Designing a minibinder for a Streptomyces NUDIX hydrolase

This site on a Streptomyces NUDIX hydrolase mixes greasy and aromatic side chains with charged groups and loop backbone. A binder has to cover the nonpolar surface while giving any polar atoms it buries new partners in place of water. All structures and binding outcomes here are computed, not measured.

Target sequence: MTSVWLPPEEYLATLPKATMYGCLFFTDSEGRPLQLRSSVDPGLWQFPGGNTDPGETPWQTAVRETREETGIVFTGRPRLLATHFLPPGGVWTVSKVGFVFDGGTLTDEELSRIVLDPAEHCEWQVRSMEGWAPALGTATWERLAAVNAARATGVPAYLETTFEVCM

Starting 81-residue binder: MELTAEELARQILFQFQFGGSFRDLEKFLAHYIKKQLGDDDKRFRKKFERFKRKLRRGELTFDDLLELLEDMQEAIRRRRR

Predicted structure:
């Protein structure tokens, strides 16, 4: 069977598509993870971060969104803690690939200087892992636990999360 | 069987658990609504502009999202699929 050549843009259109996100994972000096509370969905807690803009790497996204959402200017080098794959599901017709990088430790002074964007987040907290567990759903807990462990071990995690809709 | 507005909101917001922002929500909704309803429902477009203003001011609530999605679904039903 002979392969069929396609012009580059027609060929690219045949390939599976994905978008990306990038986040930074911070703790305080006691190793307690930082999370931000969503303004629109107050039951949701998130790492600083967001979806990539055109032309950005996930690292560039993580740094930019962190500054925009918290005022924290991260100047370290990229250190990956997790990759995160979300296959298409429901209204989301493309995959999503997440990258969680190590933001390191924030001092109490650095935490006190956080300035949130109220359109995105209404509060920030640091809590022990035990404190976070009851506040998170299964997928967000699994990501937090994997990322926190990866910082300790130096071995990045690979995660998958599927979209599910109860009918 | 048609998704309820609450089911649809949950599907949309599921993505925002992981790296999403509400600037991204505005963009997503704009494209989704255009695909589902097009650009020519002036009554709905006024509602969406009001929604976008609330979002940009940090005043948006989950109920605002539900209302918008219910309004969109009603507008679709009026057009006879």
């Amino acid at each position: 069977m002979t392969s069929v050549w396609l012009p580059p843009e027609e060929y690219l259109a045949t390939l599976p598509k994905a978008t990306m996100y990038g986040c930074l994972f911070f703790t305080d000096s006691e190793g307690r993870p930082l999370q931000l509370r969503s303004s629109v969905d107050p039951g949701l807690w998130q790492f600083p971060g967001g979806n990539t803009d055109p032309g950005e790497t996930p690292w560039q996204t993580a740094v930019r969104e962190t500054r925009e959402e918290t005022g924290i200017v991260f100047t370290g080098r990229p250190r990956l803690l997790a990759t995160h794959f979300l296959p298409p599901g429901g209204v989301w017709t493309v995959s999503k690939v997440g990258f969680v990088f190590d933001g390191g430790t924030l001092t109490d002074e650095e935490l006190s200087r956080i300035v949130l964007d109220p359109a995105e987040h209404c509060e920030w907290q640091v809590r022990s892992m035990e404190g976070w567990a009851p506040a998170l759903g299964t997928a967000t807990w699994e990501r937090l636990a994997a990322v926190n462990a990866a910082r300790a071990t130096g071995v990045p995690a690979y995660l998958e999360t599927t979209f599910e809709v109860c009918m | 069987m048609e998704l309820t507005a609450e089911e649809l909101a949950r599907q949309i917001l599921f993505q925002f658990q992981f790296g999403g922002s509400f600037r991204d929500l505005e963009k997503f909704l704009a494209h989704y609504i255009k695909k589902q309803l097009g650009d020519d429902d002036k009554r709905f477009r006024k509602k969406f502009e009001r929604f976008k203003r609330k979002l940009r001011r940090g005043e948006l609530t989950f109920d605002d999202l539900l209302e918008l999605l219910e309004d969109m679904q009603e507008a679709i039903r009026r057009r006879r699929r």

Each variant makes replacements in the current lead, the best binder so far, and only an improvement is carried forward.

Is F18Q + S21H + R56V tolerated without loss of affinity?

Prediction: No, modelled affinity falls. Binder Phe18, in a loop, nestles among the target's Tyr21, His84, Leu86, Ala139, Thr140 and Arg143. Glutamine hydrogen-bonds to His84 but loses Ala139, Thr140 and Arg143. The emptier pocket probably outweighs a new hydrogen bond from binder His21 to target Glu65.

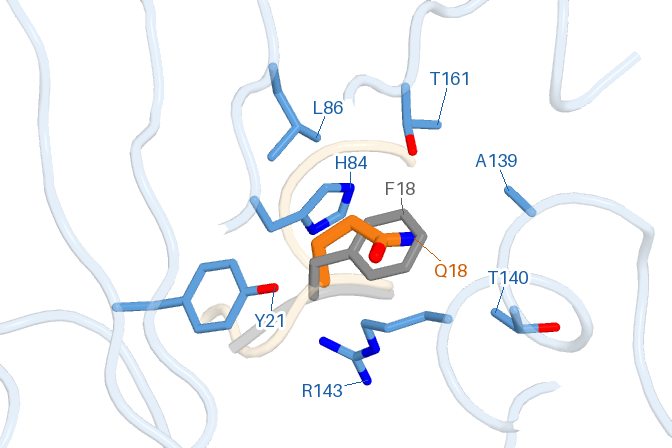
F18Q, with the old side chain gray and the new one orange, among blue target residues including Tyr21, His84 and Arg143. Throughout, dashed lines are the polar contacts of just the one model drawn; only those that persist from model to model count as bonds in the text.

Which direction does affinity move with I12L + F18L + R23Q?

Prediction: Downward, in the model. Binder Leu18 is hydrophobic, yet it loses the target's Tyr21, Leu86, Ala139 and Thr140, which suggests that the pocket needs a ring's breadth. The other replaced residues only graze the target, before and after.

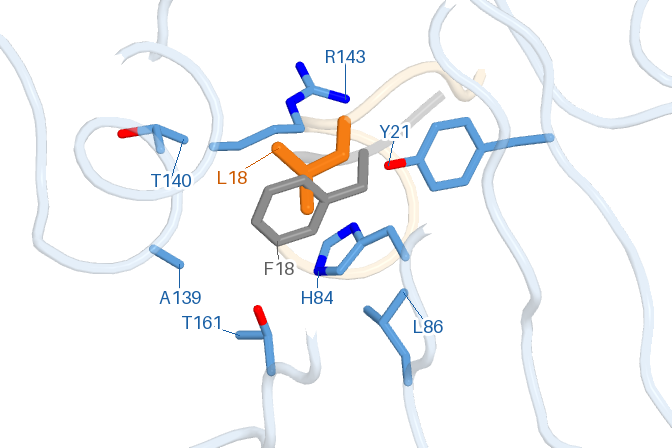
F18L beside the target's Tyr21, His84, Leu86 and Arg143.

Does binding survive F22N + D63E intact?

Prediction: Yes, and it is expected to improve. In binder helix 2, Asn22 keeps the ring's contacts with target Val40 and Glu120, while its amide adds hydrogen bonds to the backbone of Ala119 and Glu120. Binder Arg23 also gains salt bridges to target Asp53 and Glu65, though it nears Arg64. Binder Glu63 makes no lasting contact, so Asn22 is the likelier cause. Both replacements enter the current lead.

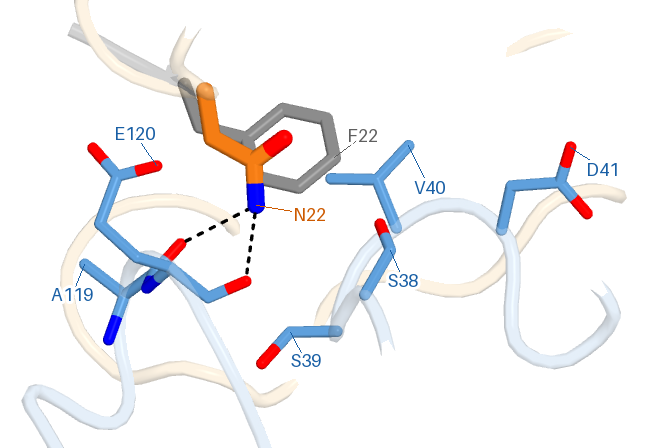
F22N beside the target's Val40, Ala119 and Glu120.

Would S21R + L25F be a step backward for this binder?

Prediction: Yes, computed binding worsens. Binder Arg21 forms salt bridges with target Glu65 and Glu68, and binder Phe25 rests on target Val40 as leucine did. However, the binder's Phe16 and Gly19 lose backbone hydrogen bonds to target Gln46 and Gly50, so the new charge pairs may come at the cost of a well-seated loop.

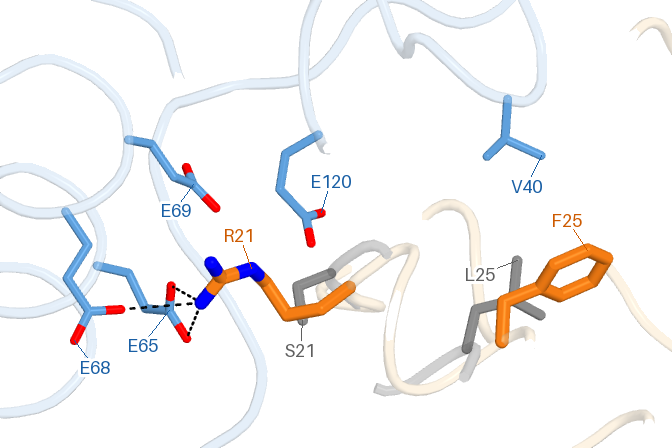
S21R + L25F with the target's Val40, Glu65 and Glu68.

Would the S21G + R57F variant hurt the binder's grip on the target?

Prediction: No, modelled binding holds steady. Both original side chains only brush the target. Binder Arg23 trades salt bridges with target Asp53 and Glu65 for ones with Asp117 and Glu120, perhaps an even exchange.

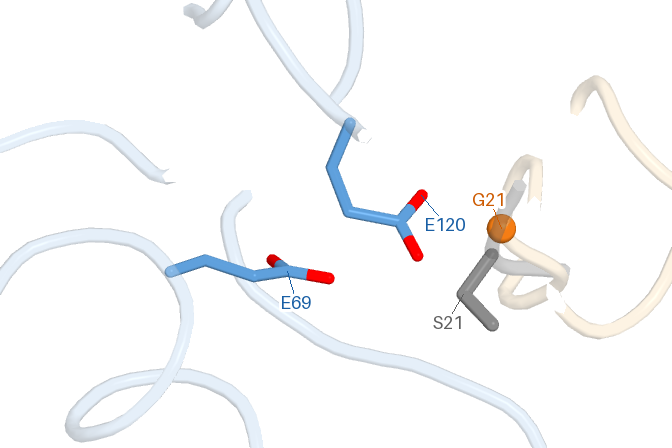
S21G near the target's Glu69 and Glu120.

Is Q11E + D40G + L60A tolerated without loss of affinity?

Prediction: Yes, with computed affinity about unchanged. In binder helix 1, Glu11 preserves glutamine's hydrogen bonds to target Val91 and Trp92. Binder Ala60 largely lets go of target Val40, and binder position 40 lies outside the interface. The current lead stays.

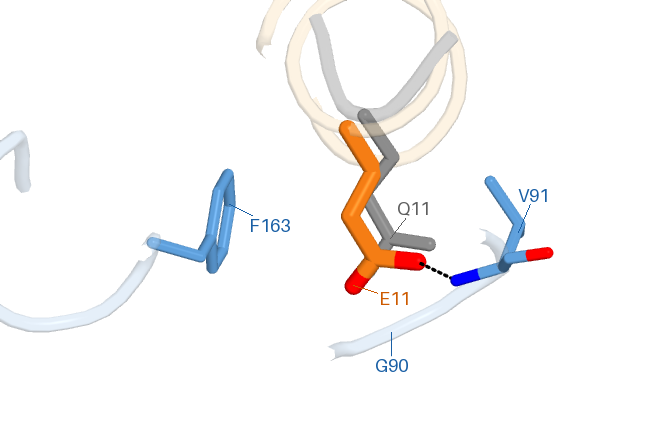
Q11E beside the target's Gly90, Val91 and Phe163.

Which way does affinity move with Y32L + L55I?

Prediction: Expected affinity moves downward. Binder Tyr32 leans on target Val91, which the shorter leucine does not reach, and helix 1 loses backbone hydrogen bonds to target Trp92. Binder position 55 is marginal either way, so a looser hold on this target loop is the more plausible cause.

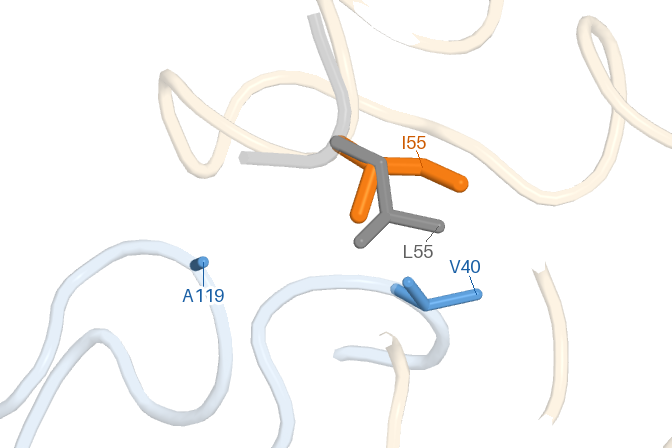
L55I near the target's Val40 and Ala119.

Does binding survive F18L + F28R intact?

Prediction: No, it weakens sharply in the model. Binder Leu18 again fills the pocket incompletely, losing target Tyr21 and Ala139. Binder Arg28 gives up target Val91 and brings a charge against Trp92. Disturbing both hydrophobic patches together may explain the size of the drop.

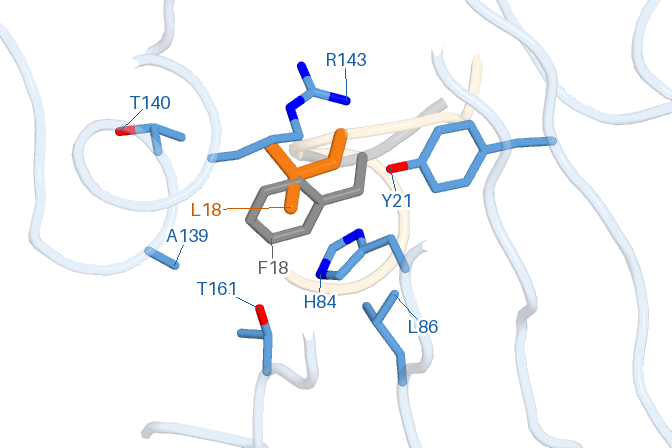
F18L among the target's Tyr21, His84, Ala139 and Thr140.

Would L13Y + Q15W be a step backward?

Prediction: Yes, predicted binding worsens. Binder Tyr13 adds a hydrogen bond to target Asp41, and binder Trp15 spreads onto target Thr19, Val94 and Ser95. Yet the binder's backbone loses hydrogen bonds to target Trp92 and Gln46, suggesting that the added bulk unseats helix 1.

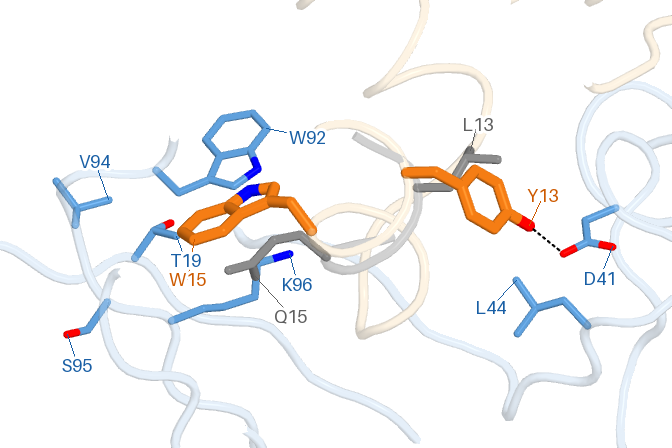
L13Y + Q15W with the target's Asp41, Leu44, Trp92 and Lys96.

Would the Q11E + L60A + F62L variant hurt the binder's grip?

Prediction: No, it is expected to improve it. In binder helix 4, Leu62 keeps the backbone hydrogen bond to target Val40 and now also fits against Asp41. Glu11 and Ala60 of the binder behave as they did in the neutral variant with D40G, which points to F62L without strictly isolating it. All three replacements join the current lead.

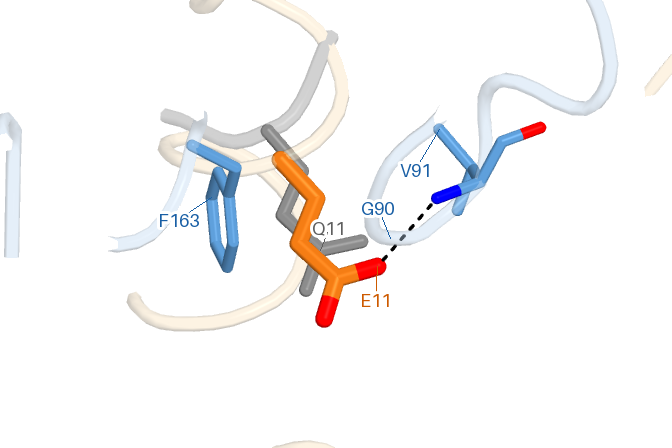
Q11E with the target's Gly90, Val91 and Phe163.

Is F14Q + G20N tolerated without loss of affinity?

Prediction: Yes, modelled affinity is much the same. Binder Phe14 covers target Leu86, Thr161, Thr162, Phe163 and Cys166, whereas glutamine retains only Phe163. A hydrogen bond from binder Asn20 to target Lys96, and new binder contacts with Cys166, may compensate.

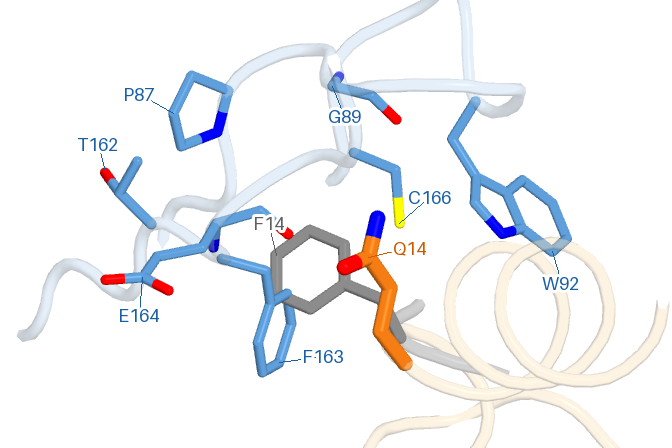
F14Q near the target's Thr162, Phe163 and Cys166.

Which direction does affinity move with F16L + R23Q?

Prediction: Nowhere; computed affinity stays put. Binder Leu16 loses contact with target Trp92 but gains a backbone hydrogen bond to Gln46. Binder position 23 now holds target Glu120 through its own backbone, which glutamine can also do.

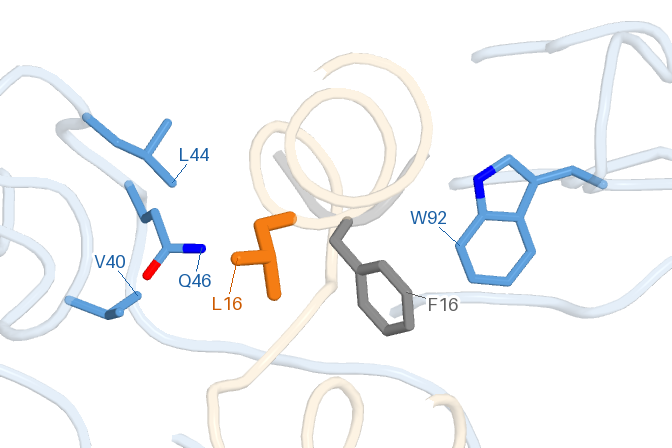
F16L beside the target's Gln46 and Trp92.

Does binding survive L25T + F28V intact?

Prediction: No, it is expected to weaken. Binder Phe28 spans target Val91 and Trp92, while the small valine reaches only Trp92. Binder position 25 has no lasting target contact here, but both new residues are beta-branched and could also destabilize helix 2.

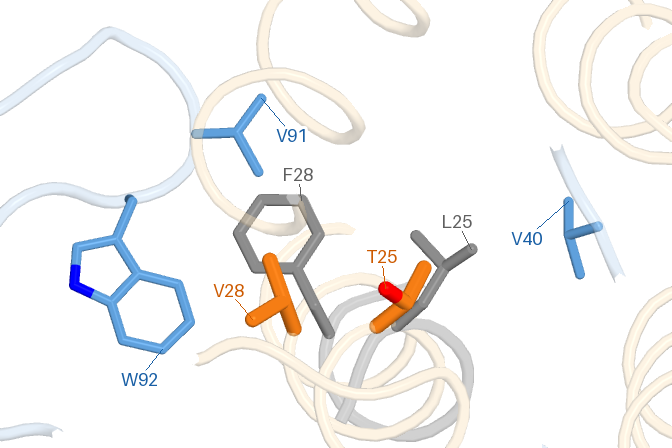
L25T + F28V with the target's Val40, Val91 and Trp92.

Would L8I + E11P + F28I be a step backward?

Prediction: No, in the model it is more like standing still. Binder Pro11 loses hydrogen bonds to target Val91 and Trp92 but keeps its packing, and binder Ile8 remains peripheral. Binder Ile28 loses Val91 just as valine did, so that loss need not be decisive. New packing by the binder's Arg10 and Ile12 may offset it.

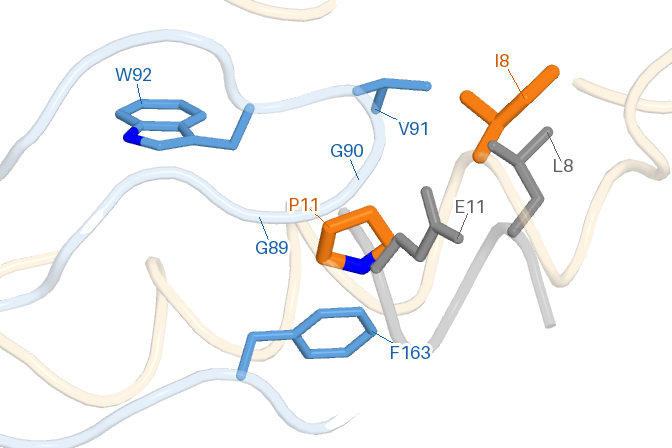
L8I + E11P near the target's Gly90, Val91, Trp92 and Phe163.

Would the R10E + Q15E variant hurt the binder's grip?

Prediction: No, binding is expected to hold steady. Binder Glu15 gains a salt bridge to target Lys96 but gives up hydrogen bonds with Val94 and Lys96, apparently a balanced trade. Binder position 10 only skims the target with either charge.

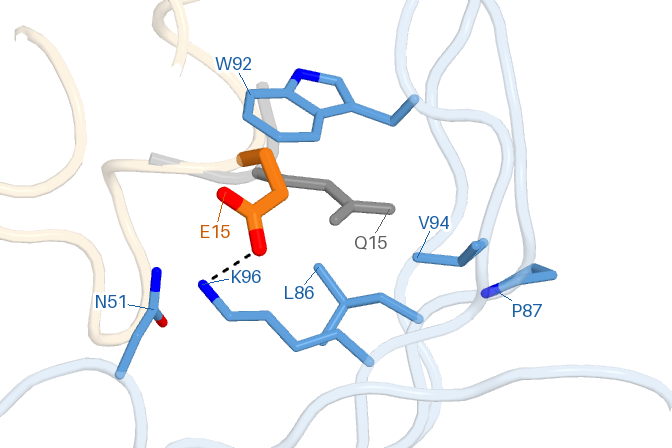
Q15E beside the target's Trp92, Val94 and Lys96.

Is A9K + Q15A tolerated without loss of affinity?

Prediction: Yes, and computed affinity even improves. Binder Ala15 keeps its contact with target Trp92 and its backbone hydrogen bond to Lys96, while binder Lys9 has no lasting target partner. No contact is gained to explain the result, though alanine favors helices and may avoid the cost of burying an amide. Both replacements pass into the current lead.

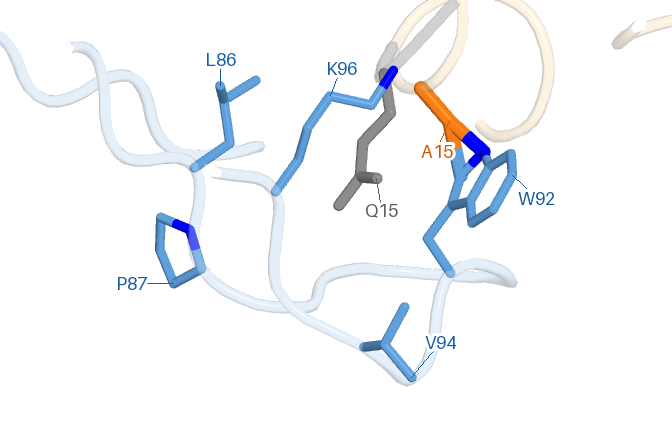
Q15A beside the target's Trp92, Val94 and Lys96.

Which way does affinity move with L55V + D64E + I76V?

Prediction: Modelled affinity stays about where it is. In binder helix 3, Val55 meets target Val40 as leucine did, and the other replacements lie off the interface. Contacts gained at target Cys166 may balance those lost at Phe163 and the Val40 backbone.

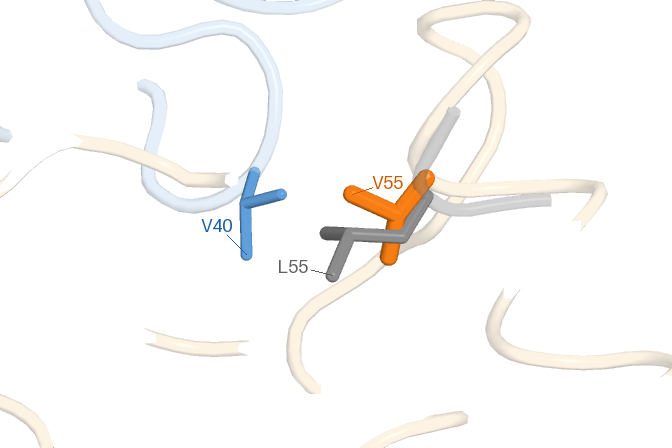
L55V beside the target's Val40.

Does binding survive N22W + G58E intact?

Prediction: No, predicted binding weakens greatly. Binder Trp22 still touches target Val40 and Glu120 but lacks asparagine's side-chain hydrogen bonds to the Ala119 and Glu120 backbone. Binder Glu58 puts a negative charge near target Asp117 and removes a flexible loop glycine. Other contacts with Val40 also vanish, and either replacement could be responsible.

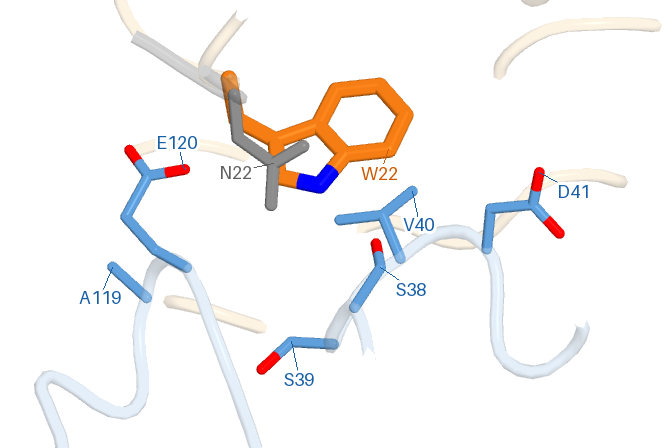
N22W beside the target's Val40, Ala119 and Glu120.

The best design overall carries A9K + Q11E + Q15A + F22N + L60A + F62L + D63E. It is predicted to bind far better than the start, with a confidently modelled interface.

Final sequence: MELTAEELKREILFAFQFGGSNRDLEKFLAHYIKKQLGDDDKRFRKKFERFKRKLRRGEATLEDLLELLEDMQEAIRRRRR

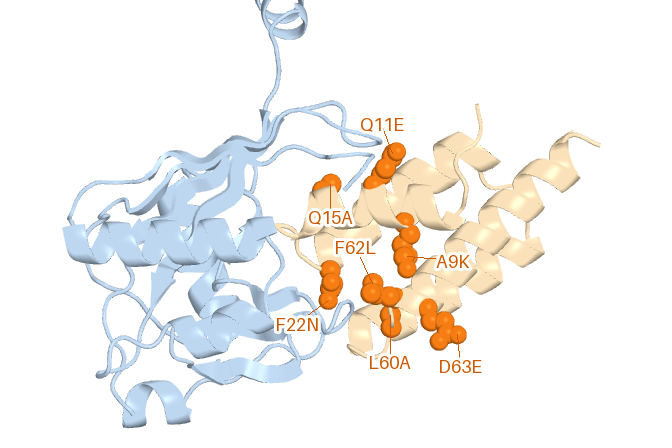
The final complex, with the target pale blue, the binder pale orange and side chains that differ from the start as orange spheres.

What does this target want from a binder? Since replacements come in groups, the lessons for single positions are inferences. The predictions favor phenylalanine at binder position 18, filling the target pocket around Tyr21, His84 and Arg143, and asparagine at 22, bonding to the backbone of target Ala119 and Glu120. They favor covering target Val91 and Trp92 with the binder's aromatic Phe28 and Tyr32, although isoleucine at 28 is tolerated in one combination. A small alanine suits binder position 15, and leucine suits 62, against target Val40 and Asp41.

The predictions disfavor glutamine or leucine at binder position 18, bulky side chains at 15, 21 or 22, arginine or valine at 28, and an acid at 58 near target Asp117. Extra salt bridges or broader packing bring no predicted gain in variants that pay for them with backbone hydrogen bonds.